Client: The target is a DUF4878 domain-containing protein from Ferruginibacter.

Target sequence: MKIKLLIVTLFFIVLNSCNNTGNVPNTDIDVARAFIKDILENNFKKAKSLVLDENINNQYFDLAKKEFESKTKEDLKKYKASDIIINELKNLNDTVTIVNYSNSFKRDIRNEVKVVRVNGQWLVDLKHTFQDFNKEK

Starting minibinder: MRNYVKVFRLMAKEVKDPEYAREINSLIDELERLVNEGVKDFKKLMKIASDIAYLLTKANGGSVRAAQRLVAKHAKDPKTFLELAIVIPFA

Here is the predicted structure of the unmutated complex.
């Protein structure tokens, strides 16, 4: 009786783990691509869930949302239709990756996004994009 | 908007390619004119600011990081810095 119950429990755990892996961004590149796609589609509610929850990141995110929402309907349509181009991945260490990317609407513009691994989960850290420049003033 | 014009002018002085410099300064002149006239169409003003930011970024080899470094060099107040540093990635 106990051995049969243990086998059934193990089988259930394995099935559940396999069933959901492909639908949730769980690598550095997949999180970065999901974040960029959500921004280009003007889906800031969905993009927010991928951002490391720190007060300064929330401030940067709200400003980015305000800026992107100020775009014309024509430009928003072009961003939504654009493809993501990954120019370079720089693995700084096991928990930090910098992704250099462009979109096909503004192909000549190279942007960077930082993702960090916290408790086994990759999240966007907006401090790379905005914070490091304040000290150069 | 006057703070944007001021920072853009300082950034434009560092542009080495004369064709980019002419195009950038032409757009800065237009933005300044609309601001001086009291134009309140925020989307129109921000479209011009975005076009300036796009050209400034191209003049820096297409690097958003390089353009943001120029903003940090010339923007004296934190609000103007953050707003322009955000305009650049989305230009």

Consultant: However plausible they look, the structures and binding effects here are predictions, not measurements.

Client: Rate methionine 46 to glutamate as a change to the binder.

Consultant: Neutral, by prediction. Met46, on the binder's third helix, only grazes target Glu67 and Ser70, and glutamate still grazes Ser70. Binder Ser50 gains a hydrogen bond to target Lys71, while binder Lys43 leaves target Ser70. The starting design remains the current lead.

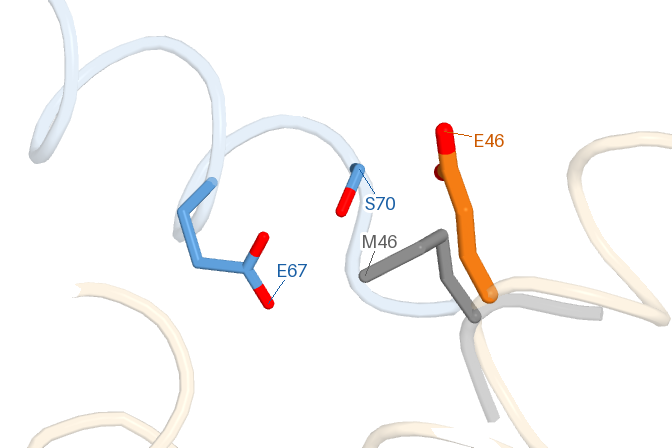
Methionine 46 to glutamate near target Glu67 and Ser70, with the old side chain gray, the new one orange and target residues blue. Only one of the repeated predictions is pictured each time, with dashes for its possible hydrogen bonds; a bond that most other predictions lack is treated as absent in the text.

Client: Say whether proline 78 to lysine raises binding.

Consultant: It doesn't; predicted binding is flat. Pro78, on the binder's fifth helix, has no lasting contact with the target. Lysine reaches target Phe130, but binder Arg65 loses its contact with target Phe133, so the changes may cancel.

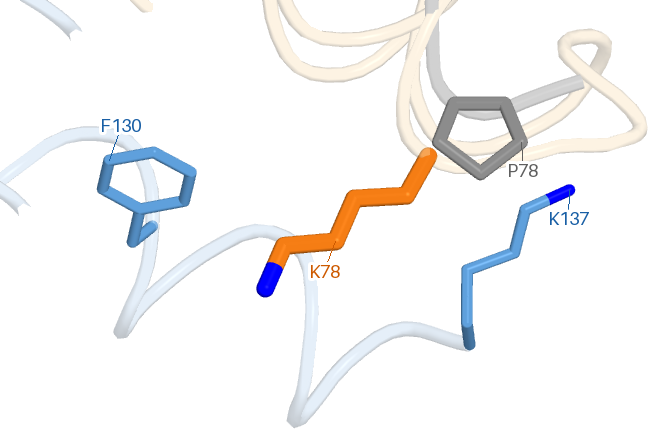
Proline 78 to lysine, with target Phe130 and Lys137.

Client: Tell me if lysine 43 to tyrosine compromises binding.

Consultant: No, modelled binding is intact. Lys43, on the third helix, rests against target Ser70, whereas tyrosine only brushes Ser70 and Glu69. That packing seems to contribute little.

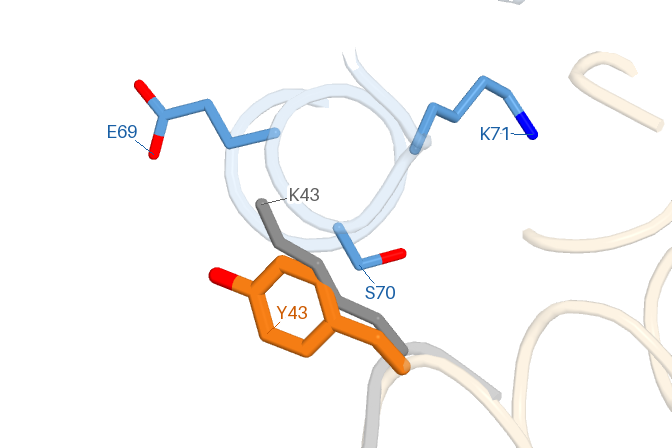
Lysine 43 to tyrosine, with target Glu69, Ser70 and Lys71.

Client: Is the effect of leucine 82 to valine on affinity positive, negative, or null?

Consultant: Null, as computed. From the fifth helix, Leu82 lies against target Tyr60 and Leu63. The shorter valine keeps only Tyr60, which suggests that a smaller hydrophobic side chain suffices here.

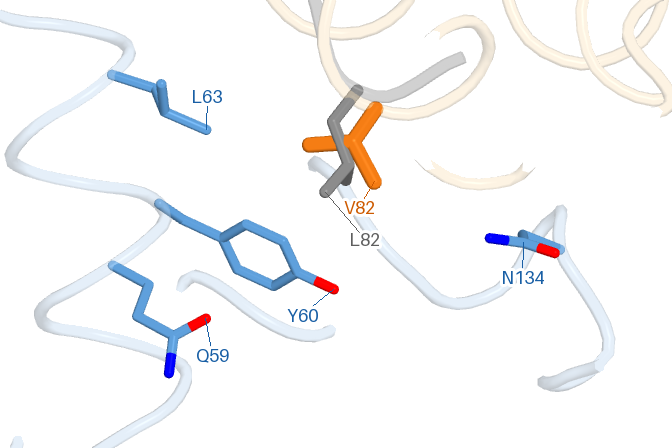
Leucine 82 to valine, with target Tyr60 and Leu63.

Client: Explain briefly how proline 78 to alanine changes binding.

Consultant: It erodes predicted binding. Unlike proline, alanine touches target Phe133, but binder Arg65, Gln68 and Arg69 all lose that ring. New polar contacts, including a salt bridge from binder Arg69 to target Glu136, apparently fail to compensate. Since lysine is tolerated here, this rearrangement is a likelier cause than losing proline itself.

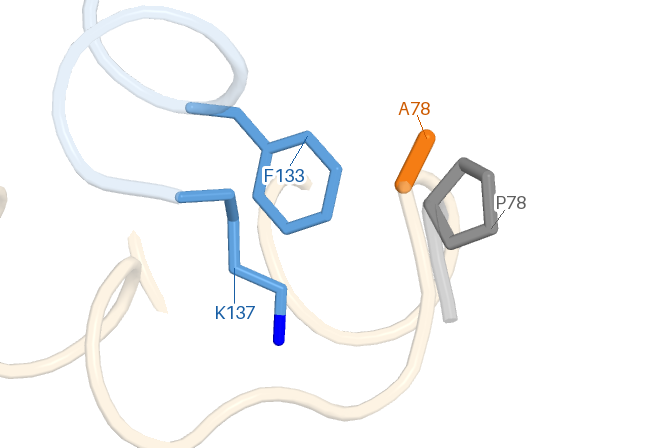
Proline 78 to alanine, with target Phe133 and Lys137.

Client: How would you rate proline 78 to aspartate?

Consultant: Most likely neutral, the predictions say. Neither residue holds a stable contact with the target, so this variant also suggests that proline is dispensable.

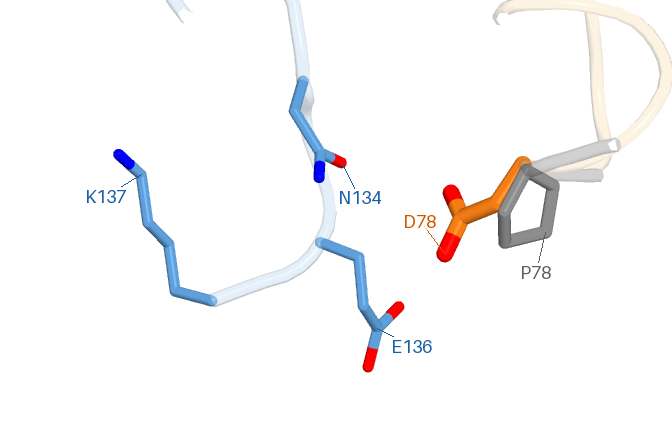
Proline 78 to aspartate, with target Asn134, Glu136 and Lys137.

Client: Does aspartate 77 to tyrosine raise binding?

Consultant: It doesn't; computed binding is level. This binder loop position stays free of persistent target contacts with either side chain, leaving the added ring without a partner. Binder Pro89 loses its backbone hydrogen bond to target Asn111 at no evident cost.

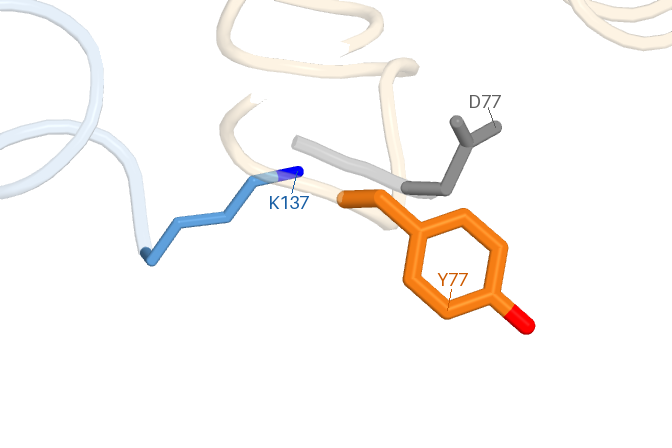
Aspartate 77 to tyrosine, with target Lys137.

Client: Tell me if alanine 72 to glycine compromises binding.

Consultant: Yes, predicted binding suffers severely. Ala72, on the binder's fourth helix, sits against target Phe133. The glycine variant cannot be placed reliably on the target, so its contacts are unknown. Glycine removes the methyl group and tends to destabilize helices, and either could matter.

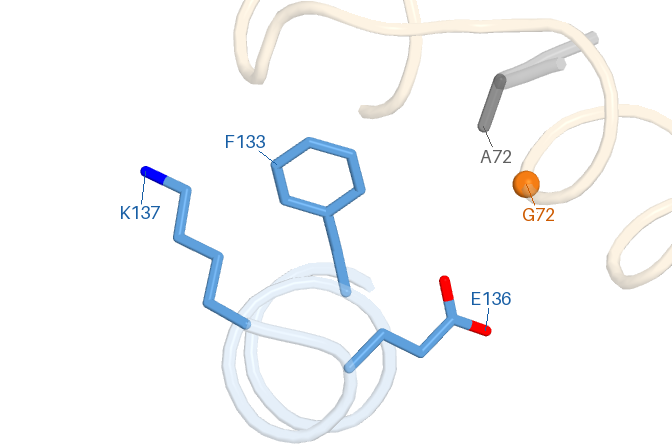
Alanine 72 to glycine, with target Phe133, Glu136 and Lys137.

Client: Is alanine 85 to lysine positive, negative, or null for affinity?

Consultant: Positive, by prediction. Ala85, on the fifth helix, scarcely reaches target Phe130. Lysine hydrogen-bonds to that residue's backbone and lies against target Phe133, plausibly because its long chain and polar tip span the gap. Binder Arg65 loses its salt bridge to target Glu112, and binder Leu82 leaves target Tyr60. This variant becomes the current lead.

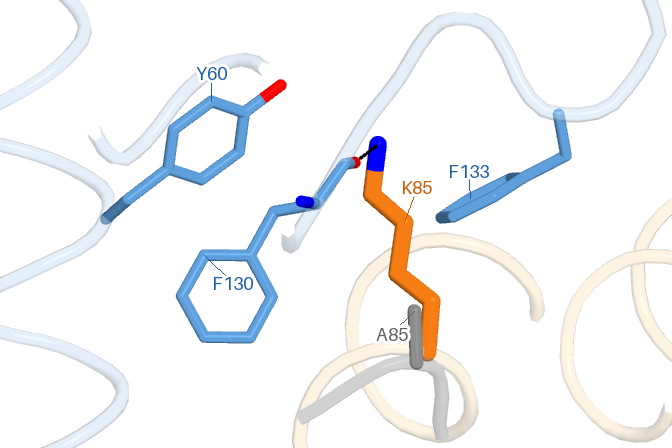
Alanine 85 to lysine, with target Tyr60, Phe130 and Phe133.

Client: How does isoleucine 86 to tyrosine change binding?

Consultant: It weakens modelled binding. Ile86, also on the fifth helix, nestles against target Leu63, Glu67 and Phe130. Tyrosine keeps these and adds target Tyr60, while binder Arg65 gains a hydrogen bond to target His128. The contacts don't explain the decline; perhaps the bulkier, more polar side chain fits less comfortably.

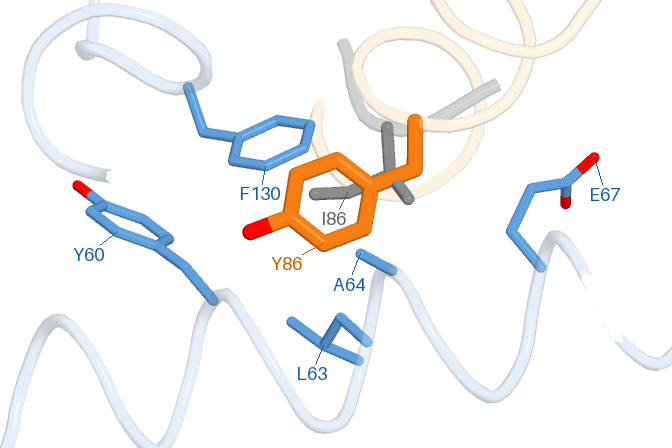
Isoleucine 86 to tyrosine, with target Tyr60, Leu63, Glu67 and Phe130.

Client: Rate lysine 43 to arginine.

Consultant: It is expected to be neutral. Arginine keeps lysine's contact with target Ser70 and adds hydrogen bonds to the backbone of Ser70 and Lys71. Binder Arg65 regains its salt bridge, but binder Lys85 loses target Phe133. Extra hydrogen bonds need not bring a net gain.

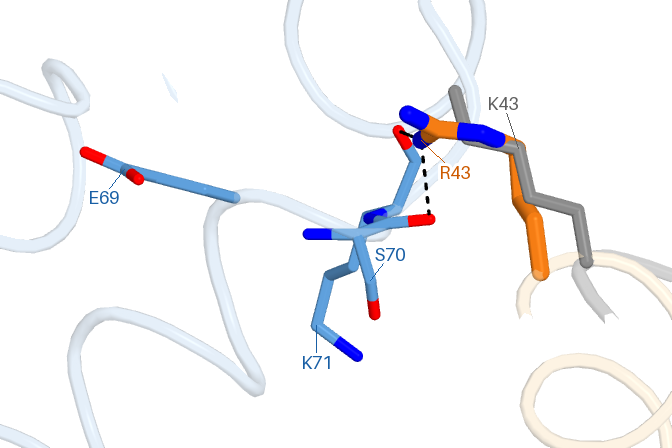
Lysine 43 to arginine, with target Glu69, Ser70 and Lys71.

Client: Say whether phenylalanine 90 to methionine raises binding.

Consultant: It does, in the prediction. At the end of the fifth helix, Phe90 contacts target Ile39, Ala64, Glu67, Phe68 and Phe130. Methionine keeps all but Ile39, and retains the backbone hydrogen bond to target Lys71, though not to Tyr79. Its flexibility may let the surroundings settle: binder Phe42 now meets target Lys66, and binder Leu82 and Ile86 meet target Tyr60, although Ile86 leaves target Glu67. The current lead now carries Lys85 and Met90.

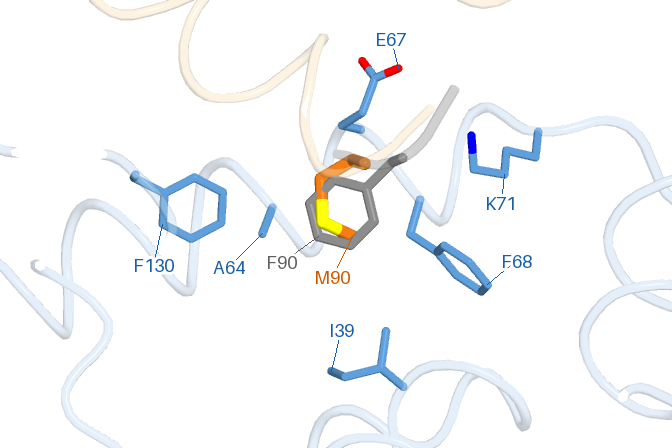
Phenylalanine 90 to methionine, with target Ile39, Ala64, Glu67, Phe68 and Phe130.

Client: Does phenylalanine 81 to lysine compromise binding?

Consultant: No, computed binding holds. This fifth-helix position trades packing against target Phe133 for a salt bridge with target Asp132. The charge pair may offset that loss and others, including the contacts of binder Lys85 and Ile86 with target Tyr60.

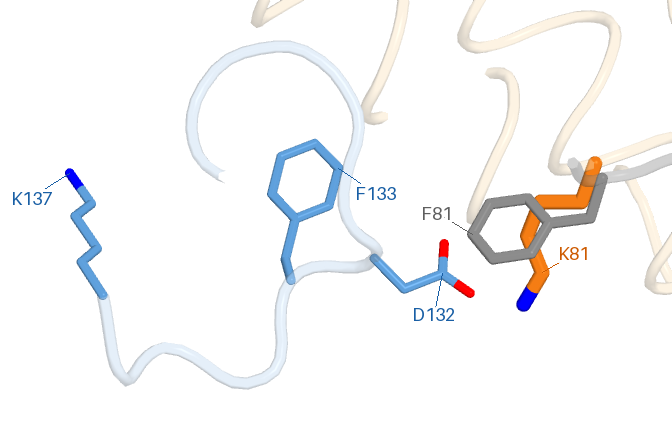
Phenylalanine 81 to lysine, with target Asp132 and Phe133.

Client: Is the effect of alanine 72 to glutamate positive, negative, or null?

Consultant: Null, as modelled. Glutamate touches target Phe133, as alanine does. Binder Arg65 gains a salt bridge to target Glu136, while some contacts lapse, including binder Phe81 against Phe133. Set beside glycine, this suggests that position 72 needs a helix-friendly side chain, though not necessarily a small one.

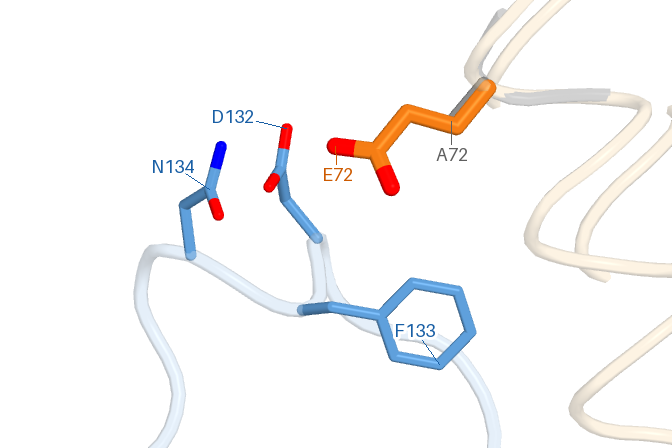
Alanine 72 to glutamate, with target Asp132, Phe133 and Asn134.

Client: Explain how lysine 85 to histidine changes binding.

Consultant: It leaves predicted binding about as is. In the current lead, Lys85 hydrogen-bonds to target Tyr60 and the backbone of Gln131. Histidine leans against Gln131 instead, and binder Ile86 loses Tyr60. Reaching the target may matter more here than any particular hydrogen bond.

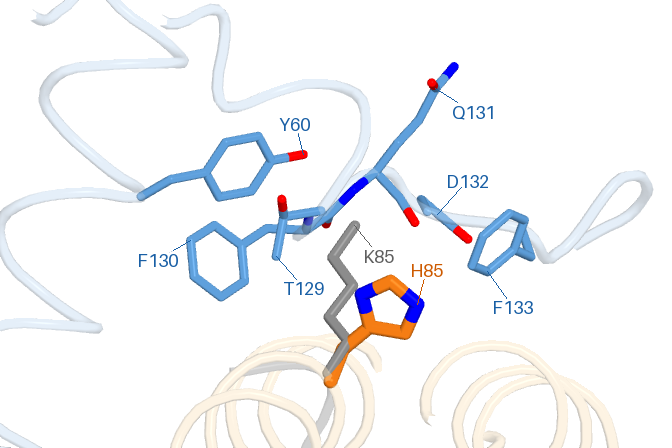
Lysine 85 to histidine, with target Tyr60, Phe130 and Gln131.

Client: Rate the substitution of arginine 69 to alanine.

Consultant: Probably neutral, going by the predictions. Arg69, on the fourth helix, has no consistent target partner in the current lead, and alanine merely skims target Asn134. Binder Phe42 and Ile86 lose target Lys66 and Tyr60 respectively, so those contacts look dispensable.

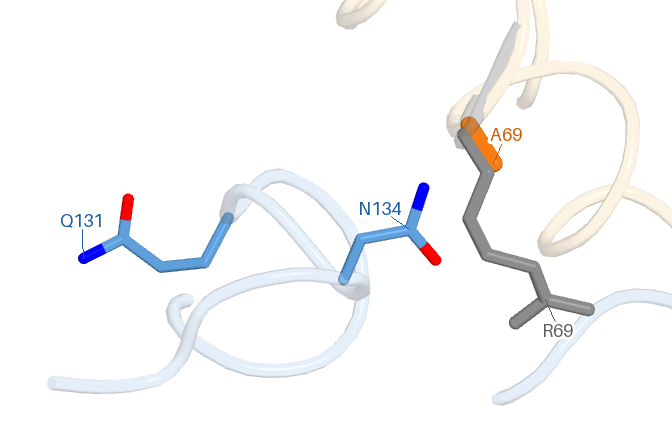
Arginine 69 to alanine, with target Gln131 and Asn134.

Client: Say whether valine 64 to glutamate raises binding.

Consultant: It doesn't; it lowers predicted binding sharply. Val64, on the fourth helix, fits against target Arg110 and Asn111 and shares a backbone-to-backbone hydrogen bond with Arg110. With glutamate, no trustworthy bound arrangement emerges. Despite the nearby arginine, a longer, charged side chain may disrupt this close backbone approach.

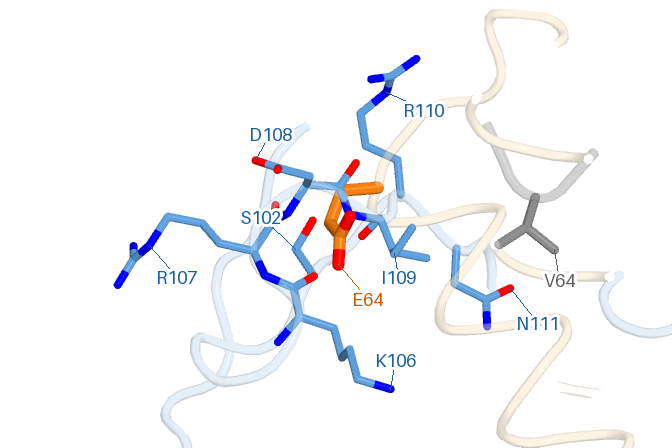
Valine 64 to glutamate, overlaid on the earlier design's pose, with target Ile109, Arg110 and Asn111.

Client: Tell me if isoleucine 86 to glutamate compromises binding.

Consultant: Yes, modelled binding is badly compromised. Ile86 covers a hydrophobic patch of target Tyr60, Leu63, Ala64 and Phe130. Glutamate instead forms a salt bridge with target Lys66, and the binder shifts, taking its Phe42 and Lys43 off target Ser70. Burying a charge in that patch is probably too costly.

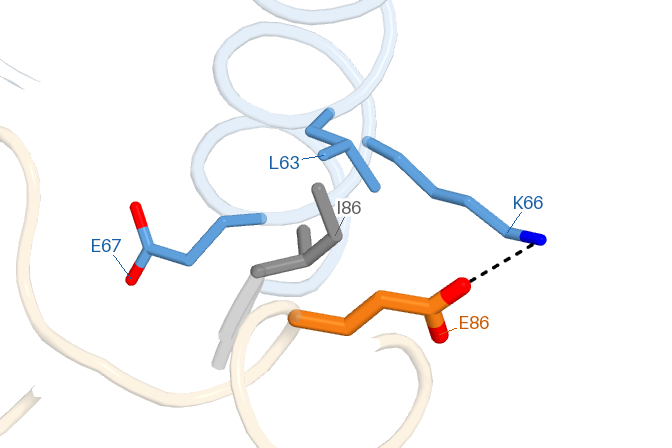
Isoleucine 86 to glutamate, with the old binder overlaid on the new pose beside target Leu63, Lys66 and Glu67.

Client: Is methionine 90 to lysine positive, negative, or null for affinity?

Consultant: Strongly negative, as computed. Lysine keeps target Phe130 and adds Thr129, but gives up methionine's contacts with target Ala64, Glu67 and Phe68 and the backbone hydrogen bond to Lys71. Both side chains are long and flexible, so the likely problem is charge in a largely nonpolar site.

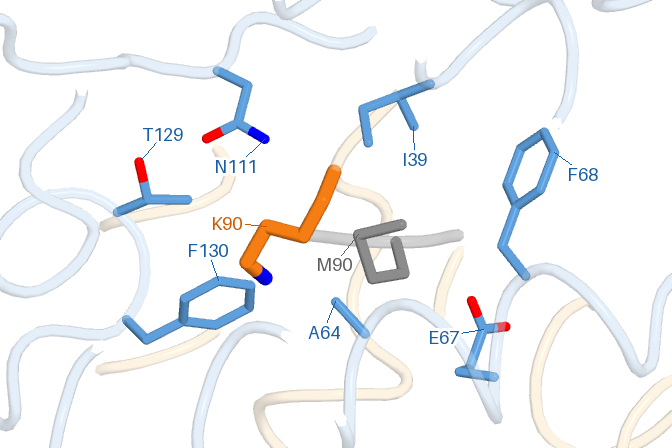
Methionine 90 to lysine, with target Ala64, Glu67, Phe68, Thr129 and Phe130.

Client: Which design comes out best overall?

Consultant: The one combining alanine 85 to lysine with phenylalanine 90 to methionine. It is predicted to bind better than the start, with a confidently modelled interface.

Its sequence: MRNYVKVFRLMAKEVKDPEYAREINSLIDELERLVNEGVKDFKKLMKIASDIAYLLTKANGGSVRAAQRLVAKHAKDPKTFLELKIVIPMA

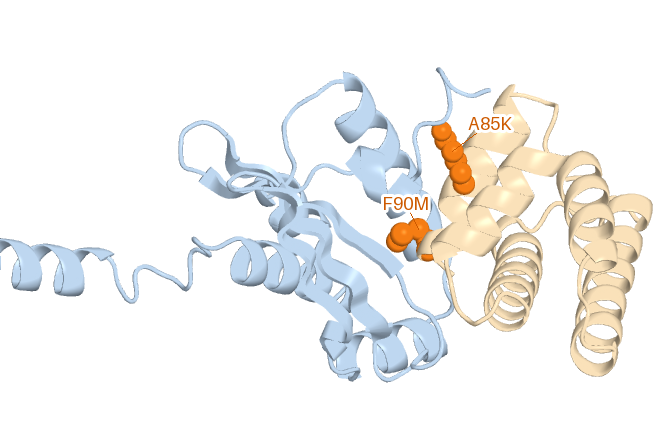
The whole final complex, target pale blue and binder pale orange, with the substituted Lys85 and Met90 side chains as orange spheres.

Client: What does this target want from a binder?

Consultant: The predictions favor nonpolar side chains at binder positions 86 and 90, facing target Tyr60, Leu63, Ala64, Phe68 and Phe130. Of those tried, isoleucine suits 86 and methionine suits 90, each ahead of a larger aromatic residue. They also favor valine at 64, where the binder's backbone pairs with target Arg110, and alanine or glutamate at 72 against target Phe133. Position 85 benefits from a side chain long enough to reach the target around Phe130 and Gln131, such as lysine or histidine.

Binder positions 43, 46, 69, 77, 81 and 82 tolerate the substitutions tried, without predicted gain. The predictions argue most strongly against glutamate at 64 or 86, lysine at 90 and glycine at 72, and also against tyrosine at 86 and alanine at 78.